Substitutions in a minibinder against a Pseudomonadota helicase

The target is a helicase from Pseudomonadota, possibly a single domain of it.

Target sequence: MLKFKFLLWALAQMLQRKIKHSPDCAQYVGAKRLLFQIRTASGAGRHYVIENGAIQSFAGLSPNAQFTLSFTNAAKGFSILSAKDAQAAFIRGVGSKDLTISGDFREVMWFQGLTAFLQPPKIVSPYDRTAF

Starting binder sequence: DDDDFIEKLDKMSDEEMRRMLRRLYEEFEREFREGGDDLDEEEREEYRMFRELLKRVLEFLAD

Predicted complex (target, then binder):
């Protein structure tokens, strides 16, 4: 449970720094206003507010979340969210029903684009370190 | 408990956060070095995933 909650907190921290230090990321975010949440089926989670060119996270769930990522349990959530190939792990998680996505699908797709800024390029620079 | 730790992180300055997370990273590295052979493959993979997460957070805080 702690690893999952730490990862949810860390996600906002990494995105906030990326928005602050990457002009491309800041431009992608623009004037976006979005509230979403990431949780387990048992109710542990955080909600996130994107506004004013920034992201913040808060403990607990919000009834106003525009979309929700729900994992069957914290171990599955940690495994999927921390996977090296996040997109592949996400697709497999949905297929295996370890991850359930609900709410505004267009906002989910926008968020996927935002998280791509956290991943290194798979092909060239930086080279994938040959093994990882 | 878990919520107390995360709440503490939510209130830290970037420098306090960096200092605490660096200590946590070093402690995990030491524990793995001293006792890692006793872990099964699933436990080792979970350790590596969390270690990489800490490393990435520290890198983002340095920028």
């Amino acid at each position: 449970m702690l690893k999952f909650k730490f990862l949810l907190w860390a996600l906002a921290q990494m995105l906030q720094r990326k928005i602050k230090h990457s002009p491309d990321c800041a431009q992608y975010v623009g004037a976006k206003r979005l509230l979403f949440q990431i949780r387990t089926a048992s109710g542990a989670g955080r909600h996130y507010v994107i506004e004013n060119g920034a992201i913040q996270s808060f403990a607990g769930l919000s009834p106003n979340a525009q979309f929700t990522l729900s994992f069957t349990n914290a171990a599955k959530g940690f495994s999927i969210l921390s996977a090296k190939d996040a997109q592949a792990a996400f697709i497999r998680g949905v297929g295996s029903k370890d991850l359930t996505i609900s709410g505004d699908f267009r906002e989910v797709m926008w968020f996927q684009g935002l998280t791509a800024f956290l991943q290194p390029p798979k092909i060239v620079s930086p080279y994938d370190r040959t093994a990882f | 408990d878990d919520d107390d730790f995360i709440e503490k992180l939510d209130k830290m300055s970037d420098e306090e956060m960096r200092r605490m997370l660096r200590r946590l990273y070093e402690e995990f590295e030491r524990e793995f070095r001293e006792g890692g052979d006793d872990l099964d493959e699933e436990e080792r993979e979970e350790y590596r995933m969390f270690r990489e997460l800490l490393k990435r957070v520290l890198e983002f805080l340095a920028d």

None of these binders has been made or assayed, so every structure and binding effect described here is a prediction.

Problem 1. The starting binder is the first baseline. Its Leu21, in helix 2, lies against target Phe6 and Trp9, and its Phe60, in helix 3, against target Met14, Arg17, Lys18 and Leu118. What follows from changing leucine 21 to serine and phenylalanine 60 to tyrosine?

Solution. The variant scores far below the baseline and has no reliable placement on the target. Small, polar serine probably covers the two aromatic rings poorly, though the new tyrosine hydroxyl may also contribute.

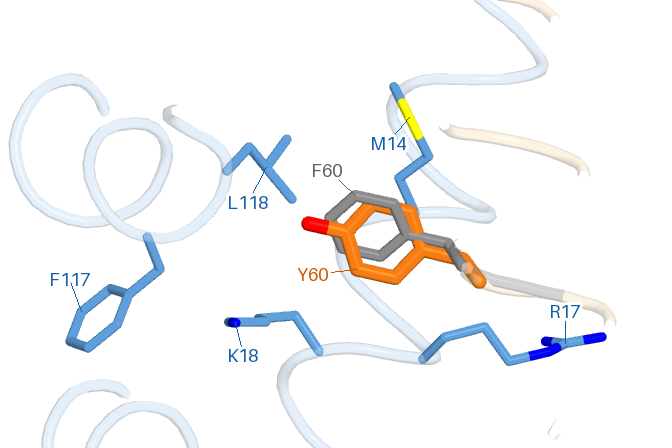
Phenylalanine 60 to tyrosine, with the old side chain gray, the new one orange, and target residues including Met14, Arg17 and Leu118 blue. These views use one predicted model apiece and draw its polar contacts as dashes; the description keeps to bonds found in a majority of the models.

Problem 2. Binder Asp63, at the chain's end, touches target His21 and makes a backbone hydrogen bond to it. Binder Met20 (helix 2) and Glu42 (helix 3) have no lasting target contacts. How do methionine 20 to alanine, glutamate 42 to alanine and aspartate 63 to glutamine fare?

Solution. Predicted binding is much stronger, and this variant becomes the baseline. Gln63 touches His21 without the hydrogen bond, and neither alanine engages the target. Binder Glu46 trades its salt bridge with target Lys3 for contact with target Phe78. These contacts do not readily explain so large a gain.

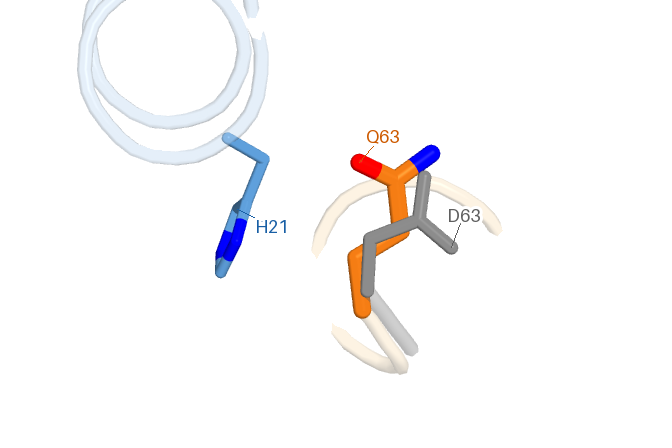
Aspartate 63 to glutamine, beside target His21.

Problem 3. Binder Leu9, in helix 1, rests against target Phe6 and Trp9, while Met49, in helix 3, meets target Phe78 and Ser82. What do leucine 9 to lysine and methionine 49 to phenylalanine do?

Solution. The modelled interaction gets much weaker, with no dependable bound arrangement. Burying a charge in a nonpolar patch is likely costly, and the rigid ring at position 49 may crowd its neighbours.

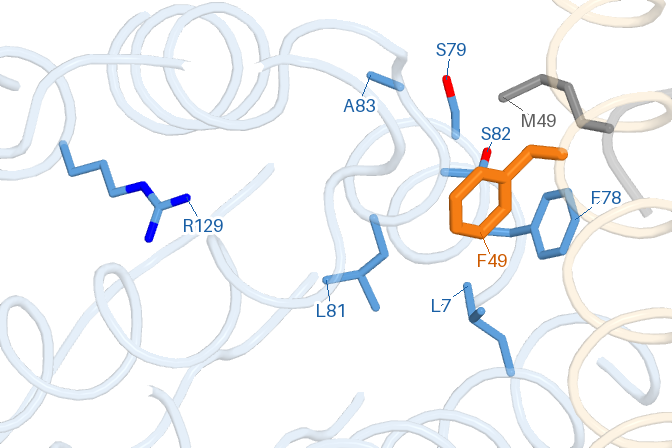
Methionine 49 to phenylalanine, near target Phe78, Ser79 and Ser82.

Problem 4. In binder helix 3, Arg48 grazes target Arg129, and Leu53 sits against target Phe6 and Leu7. What is the effect of arginine 48 to alanine with leucine 53 to isoleucine?

Solution. This pair scores below the baseline. Ala48 has no lasting contact, while Ile53 keeps both partners and adds target Phe78. Binder Glu46 leaves Phe78 and regains its salt bridge with target Lys3. Isoleucine branches near the backbone and may suit the helix less well, but neither substitution is tested alone.

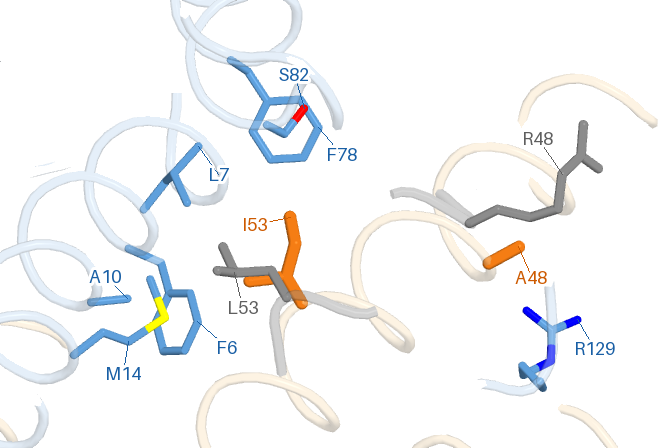
Leucine 53 to isoleucine and arginine 48 to alanine, with target Phe6, Leu7, Phe78 and Arg129.

Problem 5. Binder Glu46 lies against target Lys3 and Phe78, Glu52 brushes target Tyr127, and Gln63 touches target His21. What happens with glutamate 46 to lysine and glutamate 52 to lysine, both in helix 3, plus glutamine 63 to methionine?

Solution. Predicted binding is weaker. Met63 keeps the His21 contact, but Lys46 only skims Lys3, and Lys52 sits near target Lys84. Repulsion between positive charges is a plausible cause.

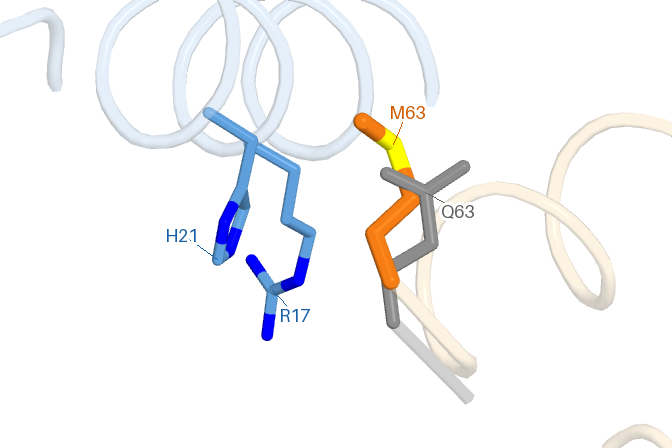
Glutamine 63 to methionine, near target Arg17 and His21.

Problem 6. Binder Met17, in helix 2, contacts target Trp9. In helix 3, Glu52 brushes target Tyr127, and Arg56 forms a hydrogen bond to the target's Leu118 backbone and a salt bridge with its Asp128. How do methionine 17 to alanine, glutamate 52 to arginine and arginine 56 to methionine fare?

Solution. The variant scores about level with the baseline, which is retained. Ala17 loses steady contact, Arg52 approaches the like charge of target Lys84, and Met56 settles against target Met14. This new nonpolar contact may offset the losses, or the lost contacts may matter little.

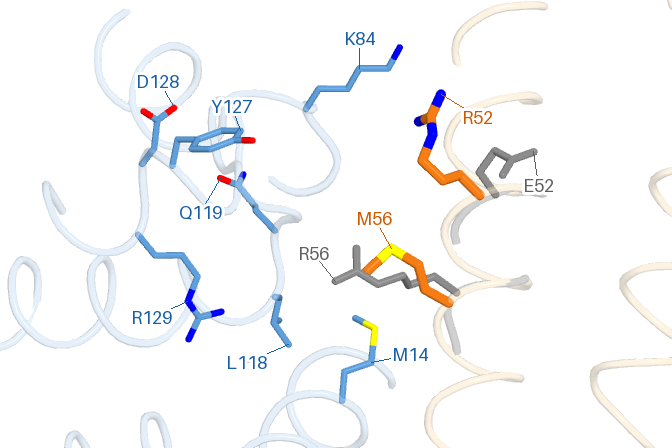
Arginine 56 to methionine and glutamate 52 to arginine, with target Met14, Lys84, Leu118 and Asp128.

Problem 7. In binder helix 3, Met49 meets target Phe78 and Ser82, and Val57 meets target Phe6 and Met14. What comes of methionine 49 to alanine and valine 57 to alanine?

Solution. The modelled interaction gets stronger, and both substitutions are carried forward. Ala49 still contacts Phe78, while Ala57 lightly touches target Phe6, Ala10 and Met14. Alanine favors helices, and less bulk may let this helix seat more comfortably.

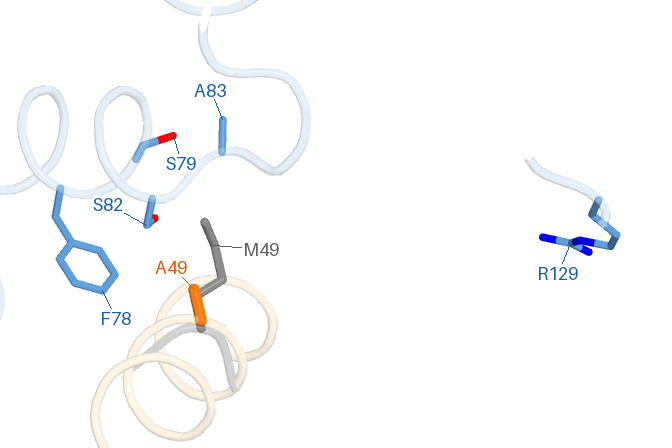
Methionine 49 to alanine, near target Phe78 and Ser82.

Problem 8. Binder Ile6, in helix 1, nestles among target Leu2, Lys5, Phe6 and Trp9, and Arg56 hydrogen-bonds to the target's Leu118 backbone. What results from isoleucine 6 to glutamate and arginine 56 to alanine?

Solution. Predicted binding is far weaker, and the binder's placement becomes uncertain. A carboxylate in largely nonpolar surroundings is the likelier cause, since variant 6 replaces Arg56 with no net penalty, although with methionine and alongside other substitutions.

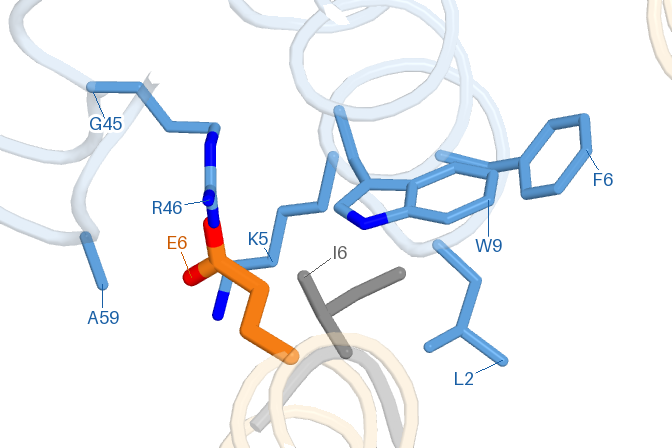
Isoleucine 6 to glutamate, among target Leu2, Lys5, Phe6 and Trp9.

Problem 9. Binder Asp2, in helix 1, touches target Leu2 and hydrogen-bonds to its backbone. Leu61, in helix 3, leans on target Arg17. What do aspartate 2 to phenylalanine and leucine 61 to glutamine bring?

Solution. The variant scores far below the baseline, without a well-defined complex. Phenylalanine's side chain cannot make aspartate's hydrogen bond, and glutamine offers less nonpolar surface than leucine. Either could be responsible.

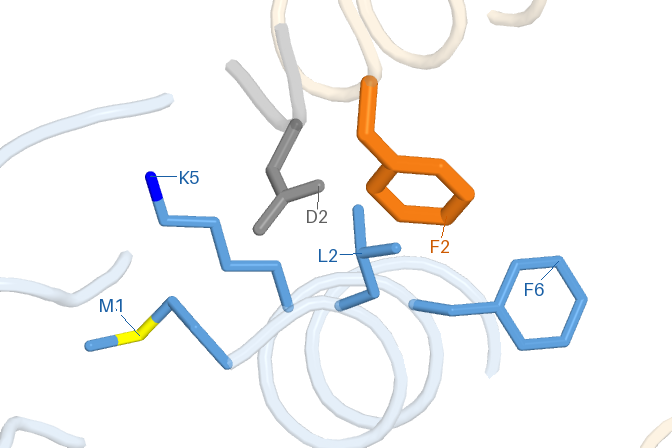
Aspartate 2 to phenylalanine, near target Met1, Leu2 and Lys5.

Problem 10. Binder Glu46 lies against target Lys3 and Phe78, and Leu61 against target Arg17. How does the design respond to glutamate 46 to alanine and leucine 61 to alanine?

Solution. The modelled interaction gets much weaker. Both alanines scarcely reach the old partners. Binder Asp10 gains a hydrogen bond to target Trp9, while binder Met17 loses contact with target Gln13. Reduced packing at one or both substituted sites probably accounts for the drop.

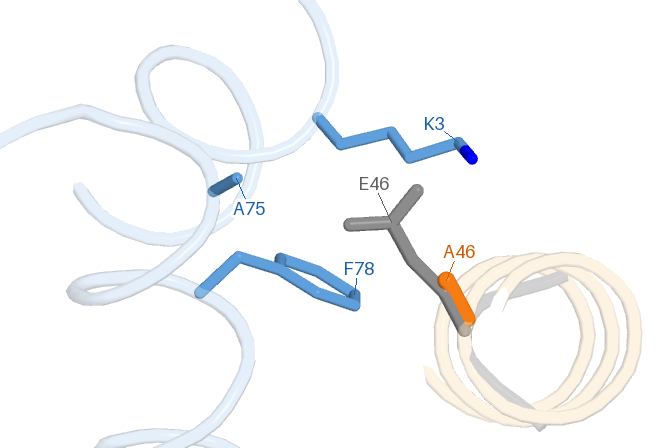
Glutamate 46 to alanine, near target Lys3 and Phe78.

Problem 11. Binder Leu53 contacts target Phe6 and Leu7, and Phe60 contacts target Met14, Arg17, Lys18 and Leu118. What happens with leucine 53 to glutamine and phenylalanine 60 to asparagine?

Solution. Predicted binding is far weaker, and no trustworthy bound structure emerges. Amides need hydrogen-bond partners, which these largely nonpolar contact surfaces probably cannot supply.

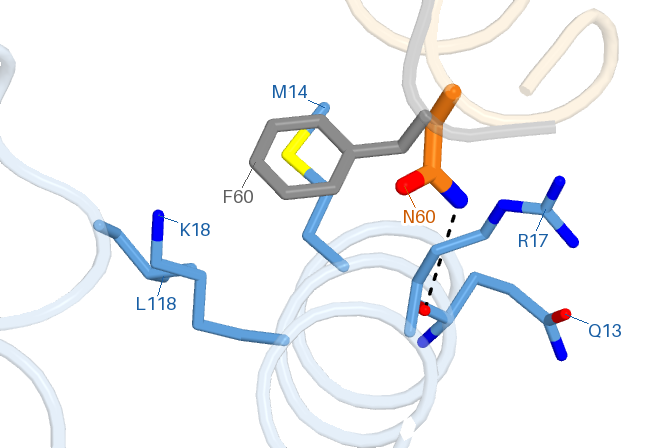
Phenylalanine 60 to asparagine, with target Met14, Arg17, Lys18 and Leu118.

Problem 12. Starting from the same two binder residues and their contacts, what about leucine 53 to arginine and phenylalanine 60 to isoleucine?

Solution. This variant scores far below the baseline and cannot be placed with certainty. Arginine would bring charge to a nonpolar site, and isoleucine, although hydrophobic, may not fill the space of a flat ring.

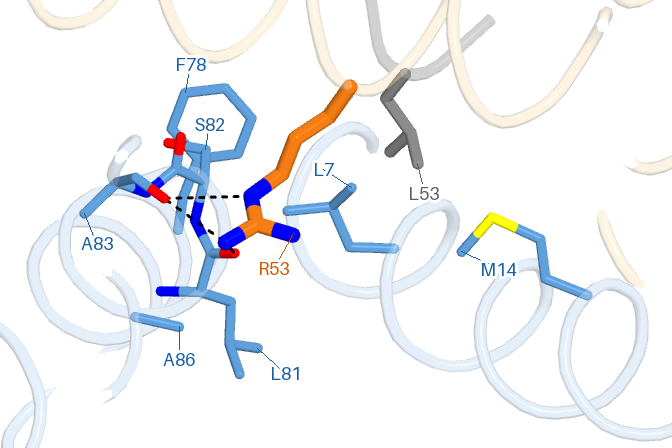
Leucine 53 to arginine, near target Leu7, Met14 and Phe78.

Problem 13. Binder Leu9 rests on target Phe6 and Trp9, and Arg56 hydrogen-bonds to the target's Leu118 backbone. What follows from leucine 9 to tryptophan and arginine 56 to serine?

Solution. Much weaker binding is predicted, with no settled docking geometry. Tryptophan may be too bulky beside the target's rings, and serine is probably too short to reach Leu118.

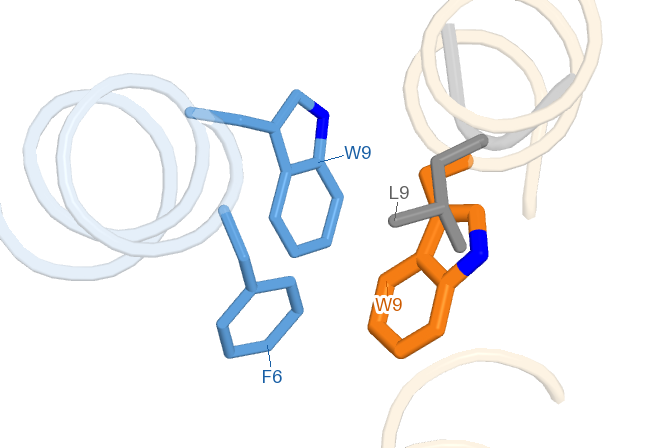
Leucine 9 to tryptophan, beside target Phe6 and Trp9.

Problem 14. In binder helix 2, Leu21 contacts target Phe6 and Trp9, and Phe28 just reaches target Lys3. How do leucine 21 to proline and phenylalanine 28 to leucine fare?

Solution. The pair scores far below the baseline, leaving the bound position in doubt. Like serine earlier, proline may fail to replace leucine's packing, and it can also distort a helix. The share due to position 28 is unknown.

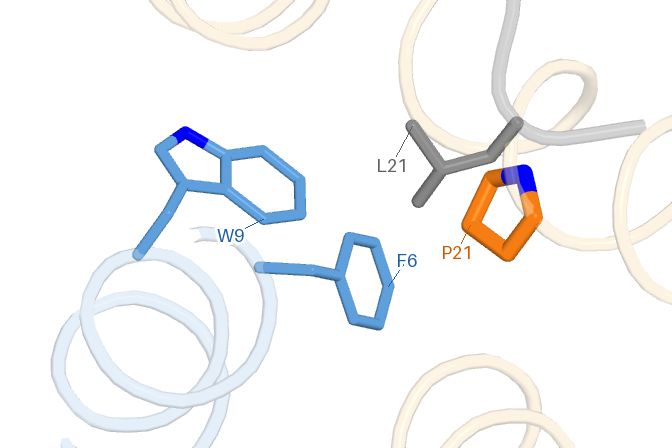
Leucine 21 to proline, beside target Phe6 and Trp9.

Problem 15. In binder helix 2, Met17 touches target Trp9 and Gln13, while Tyr25 has no persistent target contact. What is the effect of methionine 17 to alanine with tyrosine 25 to leucine?

Solution. The variant scores above the baseline and replaces it. Ala17 only grazes Trp9, Leu25 makes no lasting contact, and binder Gln63 no longer rests on target His21. The contacts do not explain the gain. Packing within the binder might improve, but neither substitution is isolated.

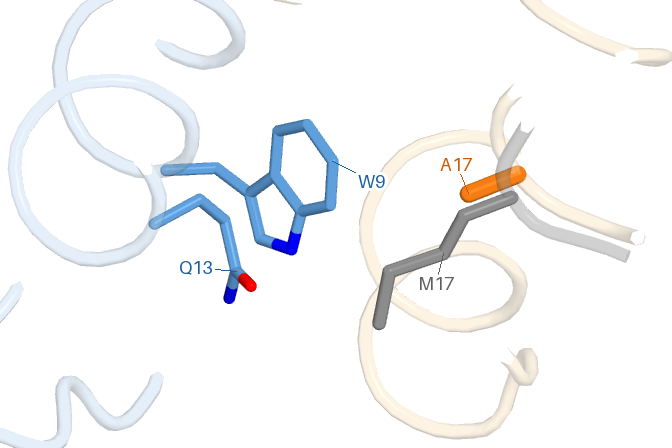
Methionine 17 to alanine, near target Trp9 and Gln13.

Problem 16. Binder Phe60 lies against target Met14, Arg17, Lys18 and Leu118, while Leu61 now lightly touches target Trp9, Gln13 and Arg17. What do phenylalanine 60 to tyrosine and leucine 61 to arginine do?

Solution. The modelled interaction gets far weaker. Tyr60 loses Lys18 but keeps the other partners, Arg61 hydrogen-bonds to Gln13, and binder Glu46 regains its salt bridge with target Lys3. The cost of burying a hydroxyl, or of placing positive charge near Arg17, may outweigh these bonds.

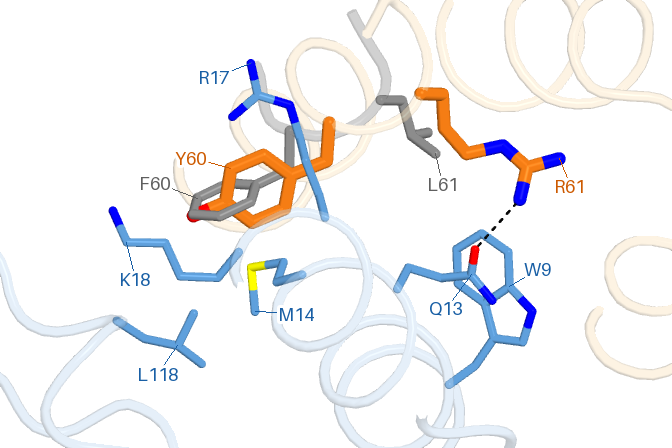
Phenylalanine 60 to tyrosine and leucine 61 to arginine, with target Gln13, Met14, Arg17 and Lys18.

The best design overall is variant 15, which scores far above the start and has a confidently predicted interface. It carries Ala17, Ala20, Leu25, Ala42, Ala49, Ala57 and Gln63.

Final binder sequence: DDDDFIEKLDKMSDEEARRALRRLLEEFEREFREGGDDLDEAEREEYRAFRELLKRALEFLAQ

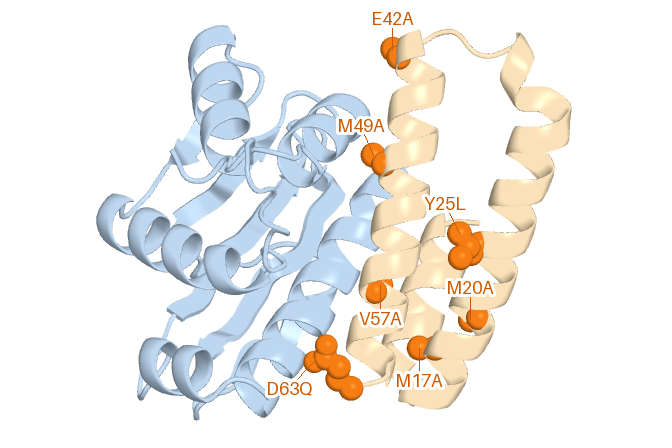
The final complex, with the target pale blue, the binder pale orange, and side chains that differ from the start as orange spheres.

The predictions favor medium-sized hydrophobic side chains around target Phe6 and Trp9. Binder Ile6, Leu9 and Leu21 cover both rings, while Phe50, Leu53 and Leu54 add to the packing around Phe6. They also favor keeping binder Phe60 against target Met14, Arg17, Lys18 and Leu118, with Leu61 beside it. Alanine is accommodated at binder positions 17, 49 and 57.

Around this core, the favored design keeps acidic residues: Asp2 at the target's Leu2 backbone, Glu46 against target Lys3 and Phe78, and Asp3, Asp10 and Asp14 paired with target Lys5, Arg46 and Arg17, respectively. Binder Arg56 reaches the target's Leu118 backbone, though it may be replaceable.

Because the substitutions come in groups, rules for single positions remain inferences. The predictions disfavor polar, charged or oversized residues in the core, proline within a helix, and added positive charge near the target's basic residues. An extra polar bond is no guarantee of stronger predicted binding.